How does a binder grip a surface that offers so few polar side chains? This site on a Nocardiaceae protein of the polyketide cyclase / dehydrase and lipid transport family is mostly greasy: a leucine-rich helical stretch, bordered by a histidine and an arginine, lies beside a glycine-proline turn. Burying such a surface is generally favorable, but nonpolar contacts depend on shape to hold a partner in one orientation.

Target sequence: MIRTVHAEMVFPFDPDQTWDFFFADQGQHLVNLSKQVAAVRDYHIRADGTPRYSMDLRIGPLTVSGTSDYTVFDRPRRTVNAVLSEPFGGVYEMRFEPVVLGTRVSTEWTVEATTHLGGLLLPMVAPLLARALRADLVTIARRACKESLCGP

Starting design, a 66-residue minibinder: MTLLEKLDASEKELLPQLSKNPGAQLFISVAFSFLKQFAKSEDGDDEDIKDMYDYIQKRFEKFKKQ

Backbone model:
């Protein structure tokens, strides 16, 4: 079973600046800011320049473990990473599109249930994930504004 | 009664009816946990809450037939 969830927000910075806020510290900044990520392990940059890591994700009352492996890392426009986890995995995409007032950041997770039980839970999971994607964008936007006002 | 109190009451009514199937009880309990957590948020959508609750009822009825 598959469900796609989306969120988007306009950031008042150009795409290069916006990307650099999201992927500061070679991408660790984004992972550290996400309220859905409870733990990160083995974060490293592969020979092709892309991040890879293992993580624990909070999904409602569940915590699931998995890995993230980028298949597209096209600064400052787009990323795609494969999320390998049970009972849920799939593909997470982020786009950075220039607009008049800055950059529209769009996130999309195509969630795939990897177990039968996961498939039965997916209708309960998807609404929480959609809310979580938006909450992560809000968190990053607040931090970006704070760092811009207070940073070195 | 608050929405969360109604959901708690519904869960307490349904779970004993699945006593022969502990796996189904666990599933329904977990599904209620998702719904209750969704319903606590200020961004809760009443239509989403209804859809999620209706899904729990559908699964409950299927488990009773097993």
């Amino acid at each position: 079973m598959i469900r796609t969830v989306h969120a988007e927000m306009v950031f008042p910075f150009d795409p290069d600046q916006t990307w650099d806020f999201f992927f500061a510290d070679q991408g660790q900044h984004l992972v550290n800011l996400s309220k859905q990520v409870a733990a990160v392990r083995d974060y490293h940059i592969r020979a092709d320049g892309t991040p890879r890591y293992s993580m624990d994700l909070r999904i409602g009352p569940l915590t699931v473990s998995g890995t993230s492996d980028y298949t597209v890392f096209d600064r400052p426009r787009r990323t795609v990473n494969a999320v390998l986890s049970e009972p849920f995995g799939g593909v997470y995409e982020m786009r950075f599109e220039p607009v008049v007032l800055g950059t529209r950041v769009s996130t999309e997770w195509t969630v795939e249930a990897t177990t039968h039980l996961g498939g039965l839970l997916l209708p309960m999971v998807a609404p929480l994930l959609a809310r979580a994607l938006r909450a992560d964008l809000v968190t990053i936007a607040r931090r970006a504004c704070k760092e811009s006002l207070c940073g070195p | 009664m608050t929405l969360l109190e109604k959901l708690d009451a519904s869960e307490k009514e349904l779970l004993p009816q699945l006593s022969k199937n502990p796996g189904a009880q666990l599933f329904i309990s977990v599904a209620f946990s998702f719904l209750k957590q969704f319903a606590k948020s200020e961004d809760g959508d009443d239509e989403d809450i209804k859809d999620m609750y209706d899904y729990i009822q559908k699964r409950f009825e299927k488990f009773k037939k097993q």

All structures and binding changes here are computed by a model that judges predicted interfaces, and none is measured. Each round makes one substitution in the baseline, the best design so far.

## Round 1: Phe38

What does F38L do in the binder's second helix?

Result: The variant is predicted to bind much more weakly. Phe38 lies against target Pro127, Leu128 and Arg131, whereas leucine reaches only Leu128. Hydrogen bonds to Arg131 also disappear, and a new salt bridge from binder Asp48 does not compensate. The ring's reach probably matters.

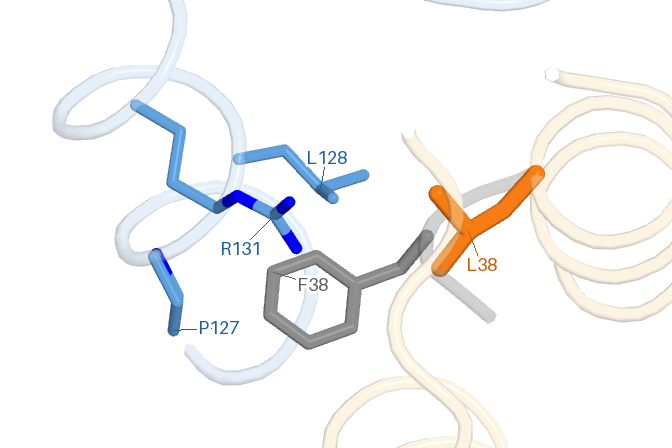
F38L beside target Pro127, Leu128 and Arg131, with the old side chain gray, the new one orange and target residues blue. The close-ups each come from a single predicted structure, whose polar contacts are dashed; the text goes by what most predictions agree on, which may be fewer bonds.

## Round 2: Arg59

How does R59H, in the binder's third helix, fare?

Result: It is predicted to be neutral and is not kept. Arg59 rests on target Leu120, which histidine only grazes. Elsewhere, binder Leu26 meets target Leu117 and target Arg131 changes polar partners, so gains and losses may cancel.

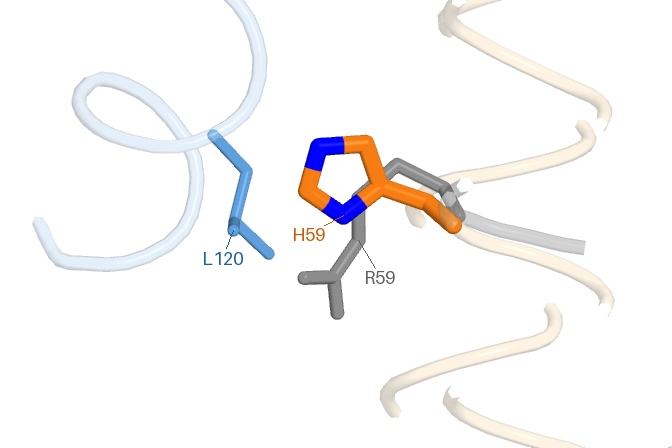
R59H near target Leu120.

## Round 3: Phe27

What follows from F27V in the second helix?

Result: Predicted binding is greatly diminished. Phe27 spans target Leu117, Leu120 and Leu121, but valine retains only Leu120. It appears too short to cover this leucine cluster, although it too is hydrophobic.

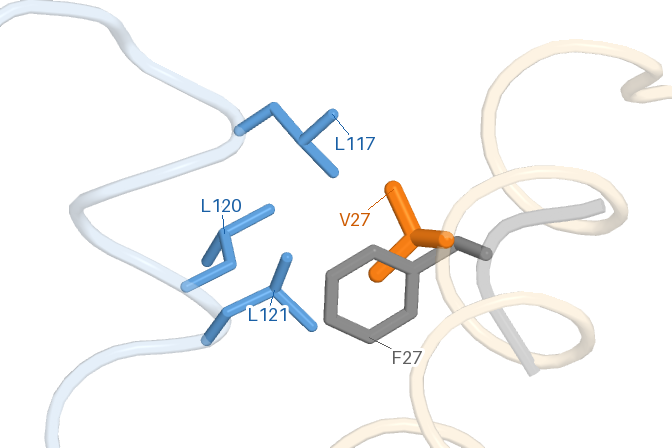
F27V with target Leu117, Leu120 and Leu121.

## Round 4: Leu35

Does L35S, also in the second helix, change binding?

Result: It is predicted to be strongly deleterious. Leu35 only brushes target Met124, yet the serine variant cannot be placed reliably on the target. Direct contacts do not explain this; leucine may support the binder's own fold.

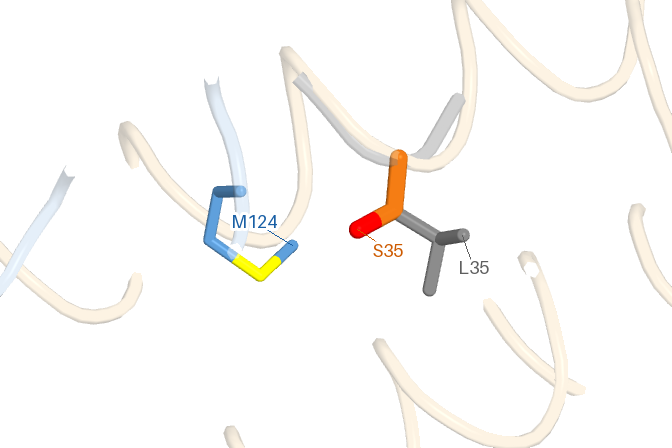
L35S near target Met124, with the variant laid onto the earlier design's pose.

## Round 5: Phe34

What happens when F34Y adds a hydroxyl in the second helix?

Result: Much weaker binding is predicted. Phe34 sits between the target's turn, Ile59 to Leu62, and its helical Met124, Val125 and Leu128. Tyrosine gains a hydrogen bond to the Ile59 backbone but loses Leu62. That bond may not repay the cost of moving a hydroxyl from water into greasy surroundings.

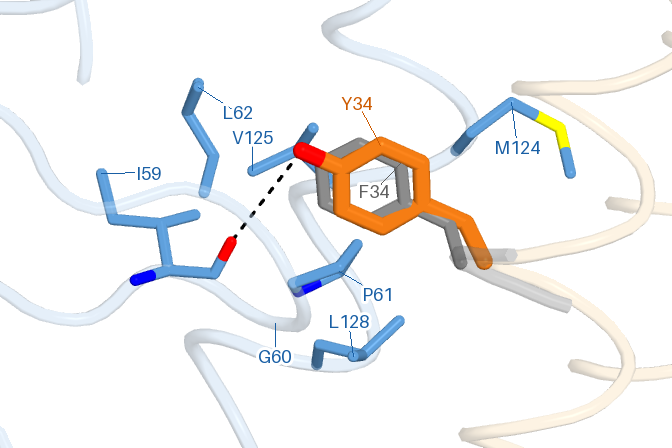
F34Y among target Ile59 to Leu62, Met124, Val125 and Leu128.

## Round 6: Arg59

What is the effect of R59L in the third helix?

Result: This variant is predicted to bind more weakly. Like histidine, leucine gives up most of the contact with target Leu120, so that loss cannot explain their different outcomes. The position may prefer a polar side chain.

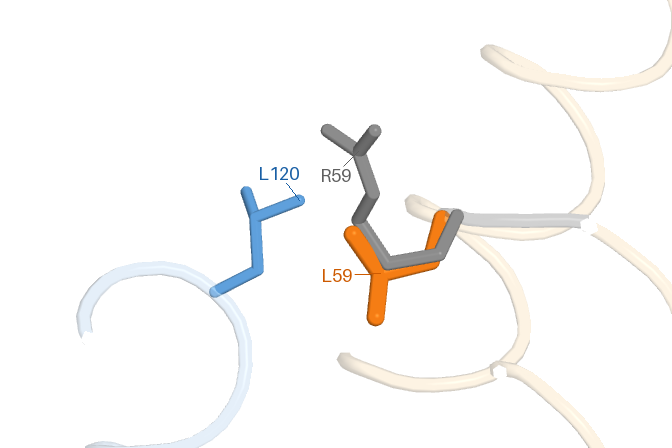
R59L near target Leu120.

## Round 7: Gly23

What comes of G23E, early in the second helix?

Result: It is predicted to boost binding and becomes the baseline. Neither residue touches the target steadily, so the effect seems indirect, perhaps because glutamate favors a helix more than glycine does. Binder Leu26 gains target Leu117, binder Met52 gains target Leu128, and binder Asp48 forms a salt bridge with target Arg131. Meanwhile, binder Phe34 loses target Met124 and Leu128, and binder Phe38 loses target Pro127.

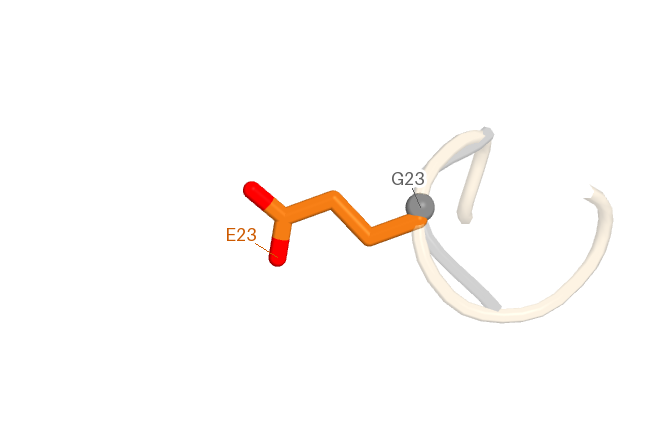
G23E, with the old binder laid onto the new pose and no target residue close enough to draw.

## Round 8: Phe34

How does the new baseline respond to F34I?

Result: The substitution is predicted to diminish binding. Phe34 now touches target Ile59 to Leu62, Leu121 and Val125. Isoleucine keeps only Pro61 of these and picks up Met124 and Leu128, while binder Gln37 loses its hydrogen bond to target Gly60. A shorter, branched side chain seems less able to hold the turn.

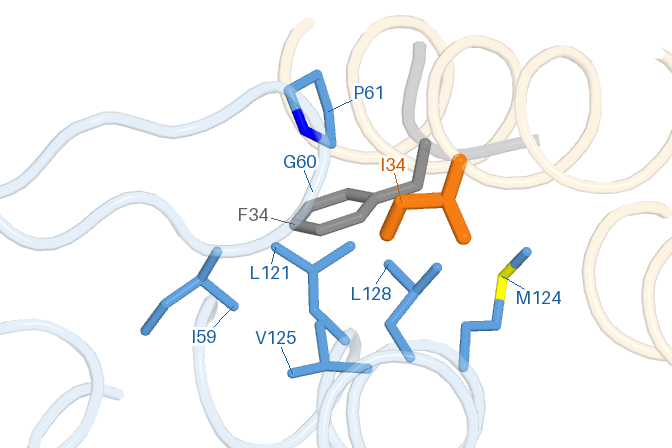
F34I with target Ile59 to Pro61, Leu121, Met124, Val125 and Leu128.

## Round 9: Ala31

What about A31I, midway along the second helix?

Result: The design is predicted to bind far more weakly. Ala31 nestles against target Met124, and with isoleucine the model finds no dependable binding arrangement. There is probably too little room for the added bulk.

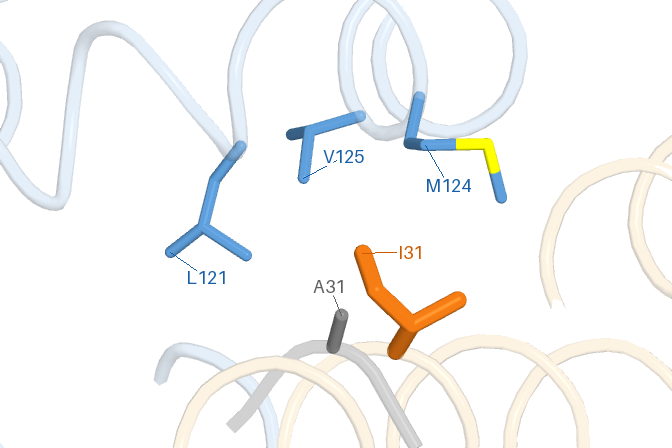
A31I beside target Leu121, Met124 and Val125.

## Round 10: Tyr55

What happens when Y55F removes a hydroxyl from the third helix?

Result: The change is predicted to be highly deleterious. Tyr55 leans on target Pro123 and Met124 and hydrogen-bonds to the backbone of target Leu120. Phenylalanine cannot make that bond, and the variant's placement is uncertain, suggesting that the hydroxyl helps orient the binder.

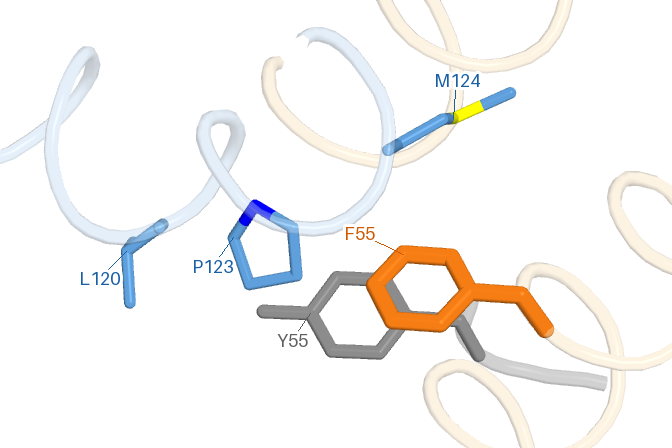
Y55F with target Leu120, Pro123 and Met124.

## Round 11: Phe34

How does F34Y fare with Glu23 in the binder?

Result: It is again predicted to diminish binding sharply. Tyrosine keeps all of phenylalanine's partners, adds target Leu128 and bonds to the target's Ile59 backbone, though binder Gln37 loses its bond to target Gly60. The contacts hardly explain so large a drop, leaving hydroxyl burial as a plausible cause.

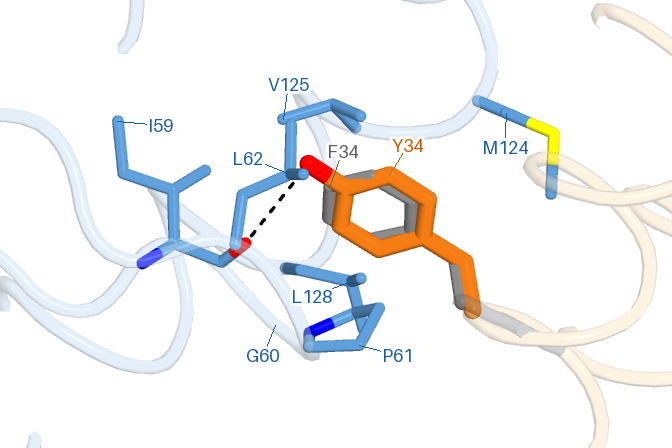
F34Y with target Ile59 to Leu62, Met124, Val125 and Leu128.

## Round 12: Asp48

Does D48E, in the third helix, alter binding?

Result: Predicted binding is about the same, and aspartate stays. Either acid forms the salt bridge with target Arg131, whose flexible side chain can presumably accommodate both lengths.

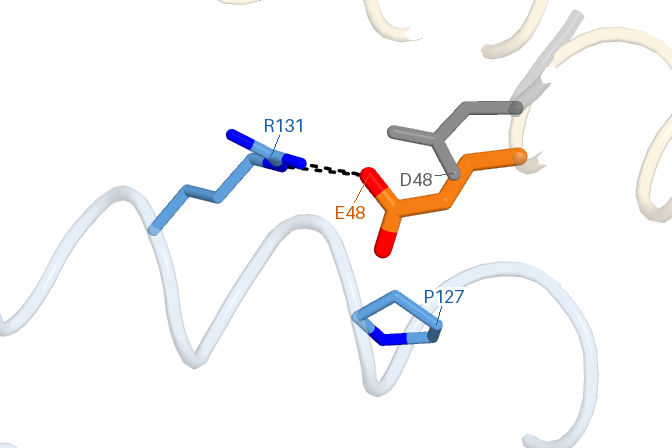
D48E near target Pro127 and Arg131.

## Round 13: Ser33

What does S33T do in the second helix?

Result: The variant is predicted to bind much more weakly. Both residues touch target Pro61, and binder Glu23 and Asp45 even gain polar links to target His116 and Arg131, respectively. The contacts leave the loss unexplained, although threonine's branching may strain the helix or crowd the proline.

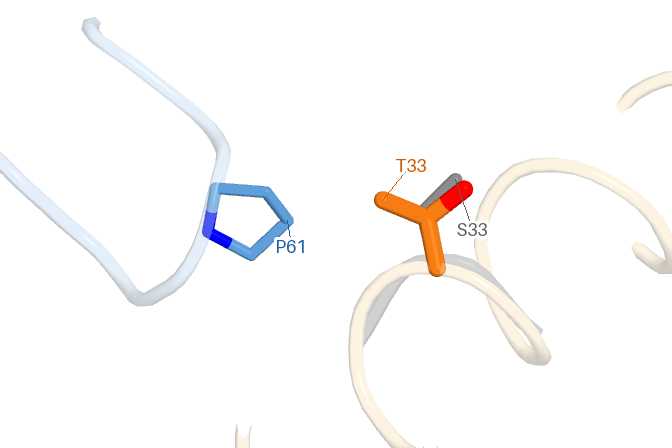
S33T beside target Pro61.

## Round 14: Ala31

How does the baseline respond to A31V?

Result: Valine is predicted to be strongly deleterious. Alanine's fit against target Met124 gives way to an uncertain placement, as with isoleucine. Even a small branched side chain seems too much here.

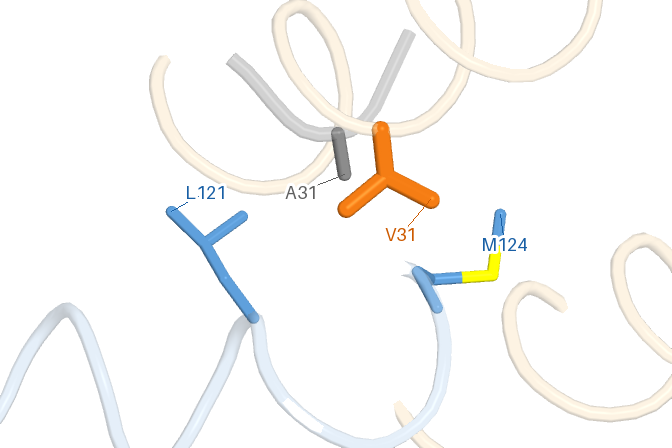
A31V near target Leu121 and Met124.

## Round 15: Gln37

What is the effect of Q37H, late in the second helix?

Result: The design is predicted to bind more tightly, and His37 joins Glu23 in the baseline. Histidine keeps glutamine's contacts with target Gly60 and Pro61 but drops its hydrogen bond to the Gly60 backbone. No new contact explains the gain; a flat ring may simply fit the turn better.

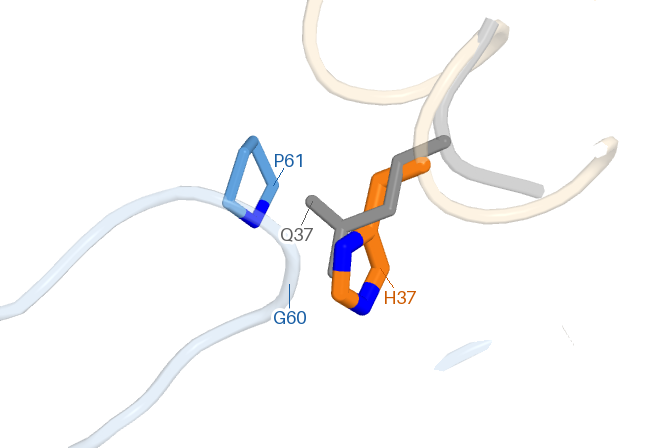
Q37H with target Gly60 and Pro61.

## Round 16: Pro16

What follows from P16E in the first helix?

Result: It is predicted to be neutral, so proline remains. Neither residue has a lasting contact with the target, and any effect on the helix apparently does not reach the interface.

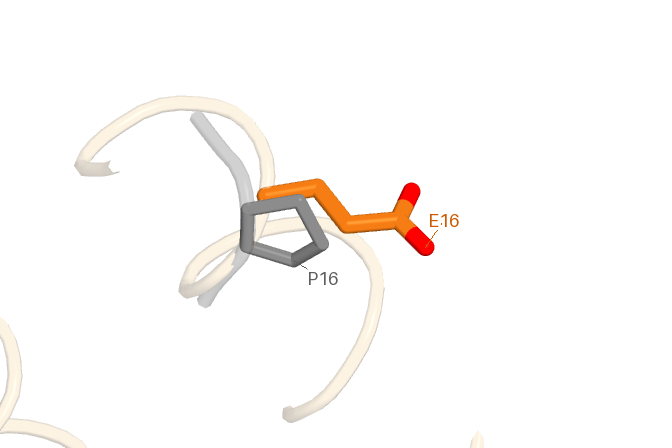
P16E, with no target residue close enough to draw.

## Round 17: Phe38

How does F38Y fare in the second helix?

Result: Predicted binding is essentially unchanged, and the baseline stands. Both rings lie against target Leu128 and Arg131, and tyrosine adds a hydrogen bond to Arg131 without evident benefit. Together with F38L on the starting design, this suggests that the aromatic ring is what counts.

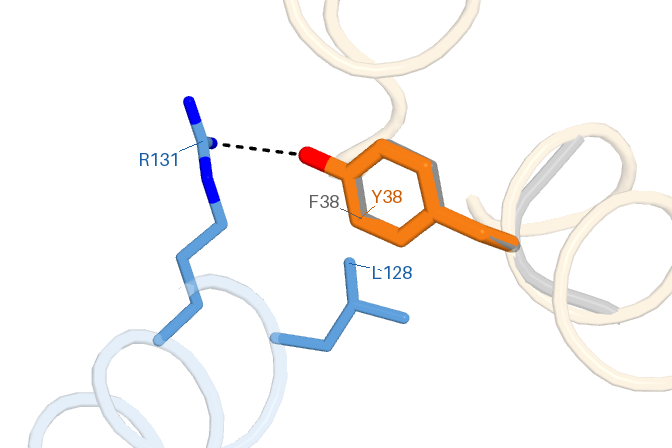
F38Y beside target Leu128 and Arg131.

## What does this target want from a binder?

The best design carries G23E/Q37H. It has a confidently modelled interface and is predicted to bind much more tightly than the start.

Final sequence: MTLLEKLDASEKELLPQLSKNPEAQLFISVAFSFLKHFAKSEDGDDEDIKDMYDYIQKRFEKFKKQ

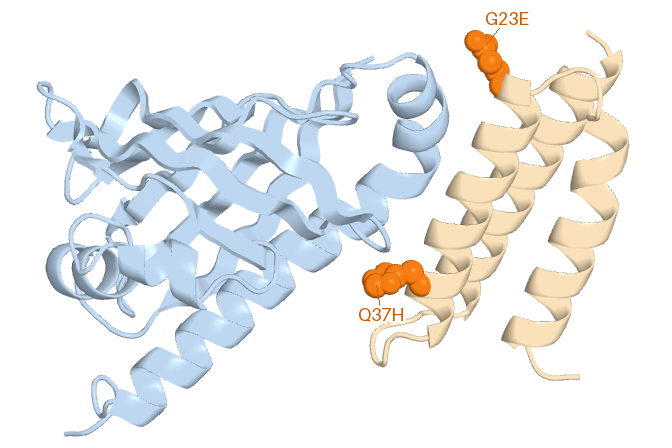
The final complex, with the target pale blue, the binder pale orange and the G23E/Q37H side chains as orange spheres.

The predictions favor an aromatic face on the binder's second helix: Phe27 over the target's leucine cluster, Phe34 between its turn and helix, and phenylalanine or tyrosine at position 38 against target Leu128 and Arg131. Among these rings they favor small binder residues, Ala31 against target Met124 and Ser33 against target Pro61, with binder His37 also covering the turn.

From the third helix, Met52, Tyr55 and Ile56 gather around target Met124. The favored polar links are Tyr55's hydroxyl to the target backbone and an acid of either length at binder position 48 for target Arg131. Among binder positions with little direct contact, the predictions prefer glutamate to glycine at 23, leucine to serine at 35, and arginine or histidine to leucine at 59.

They argue against trading the binder's phenylalanines at 27, 34 and 38 for smaller aliphatic residues, branching at 31 or 33, adding a hydroxyl at 34 or removing one at 55. On this greasy site, an extra hydrogen bond is a poor guide to predicted binding unless the side chain also suits its surroundings.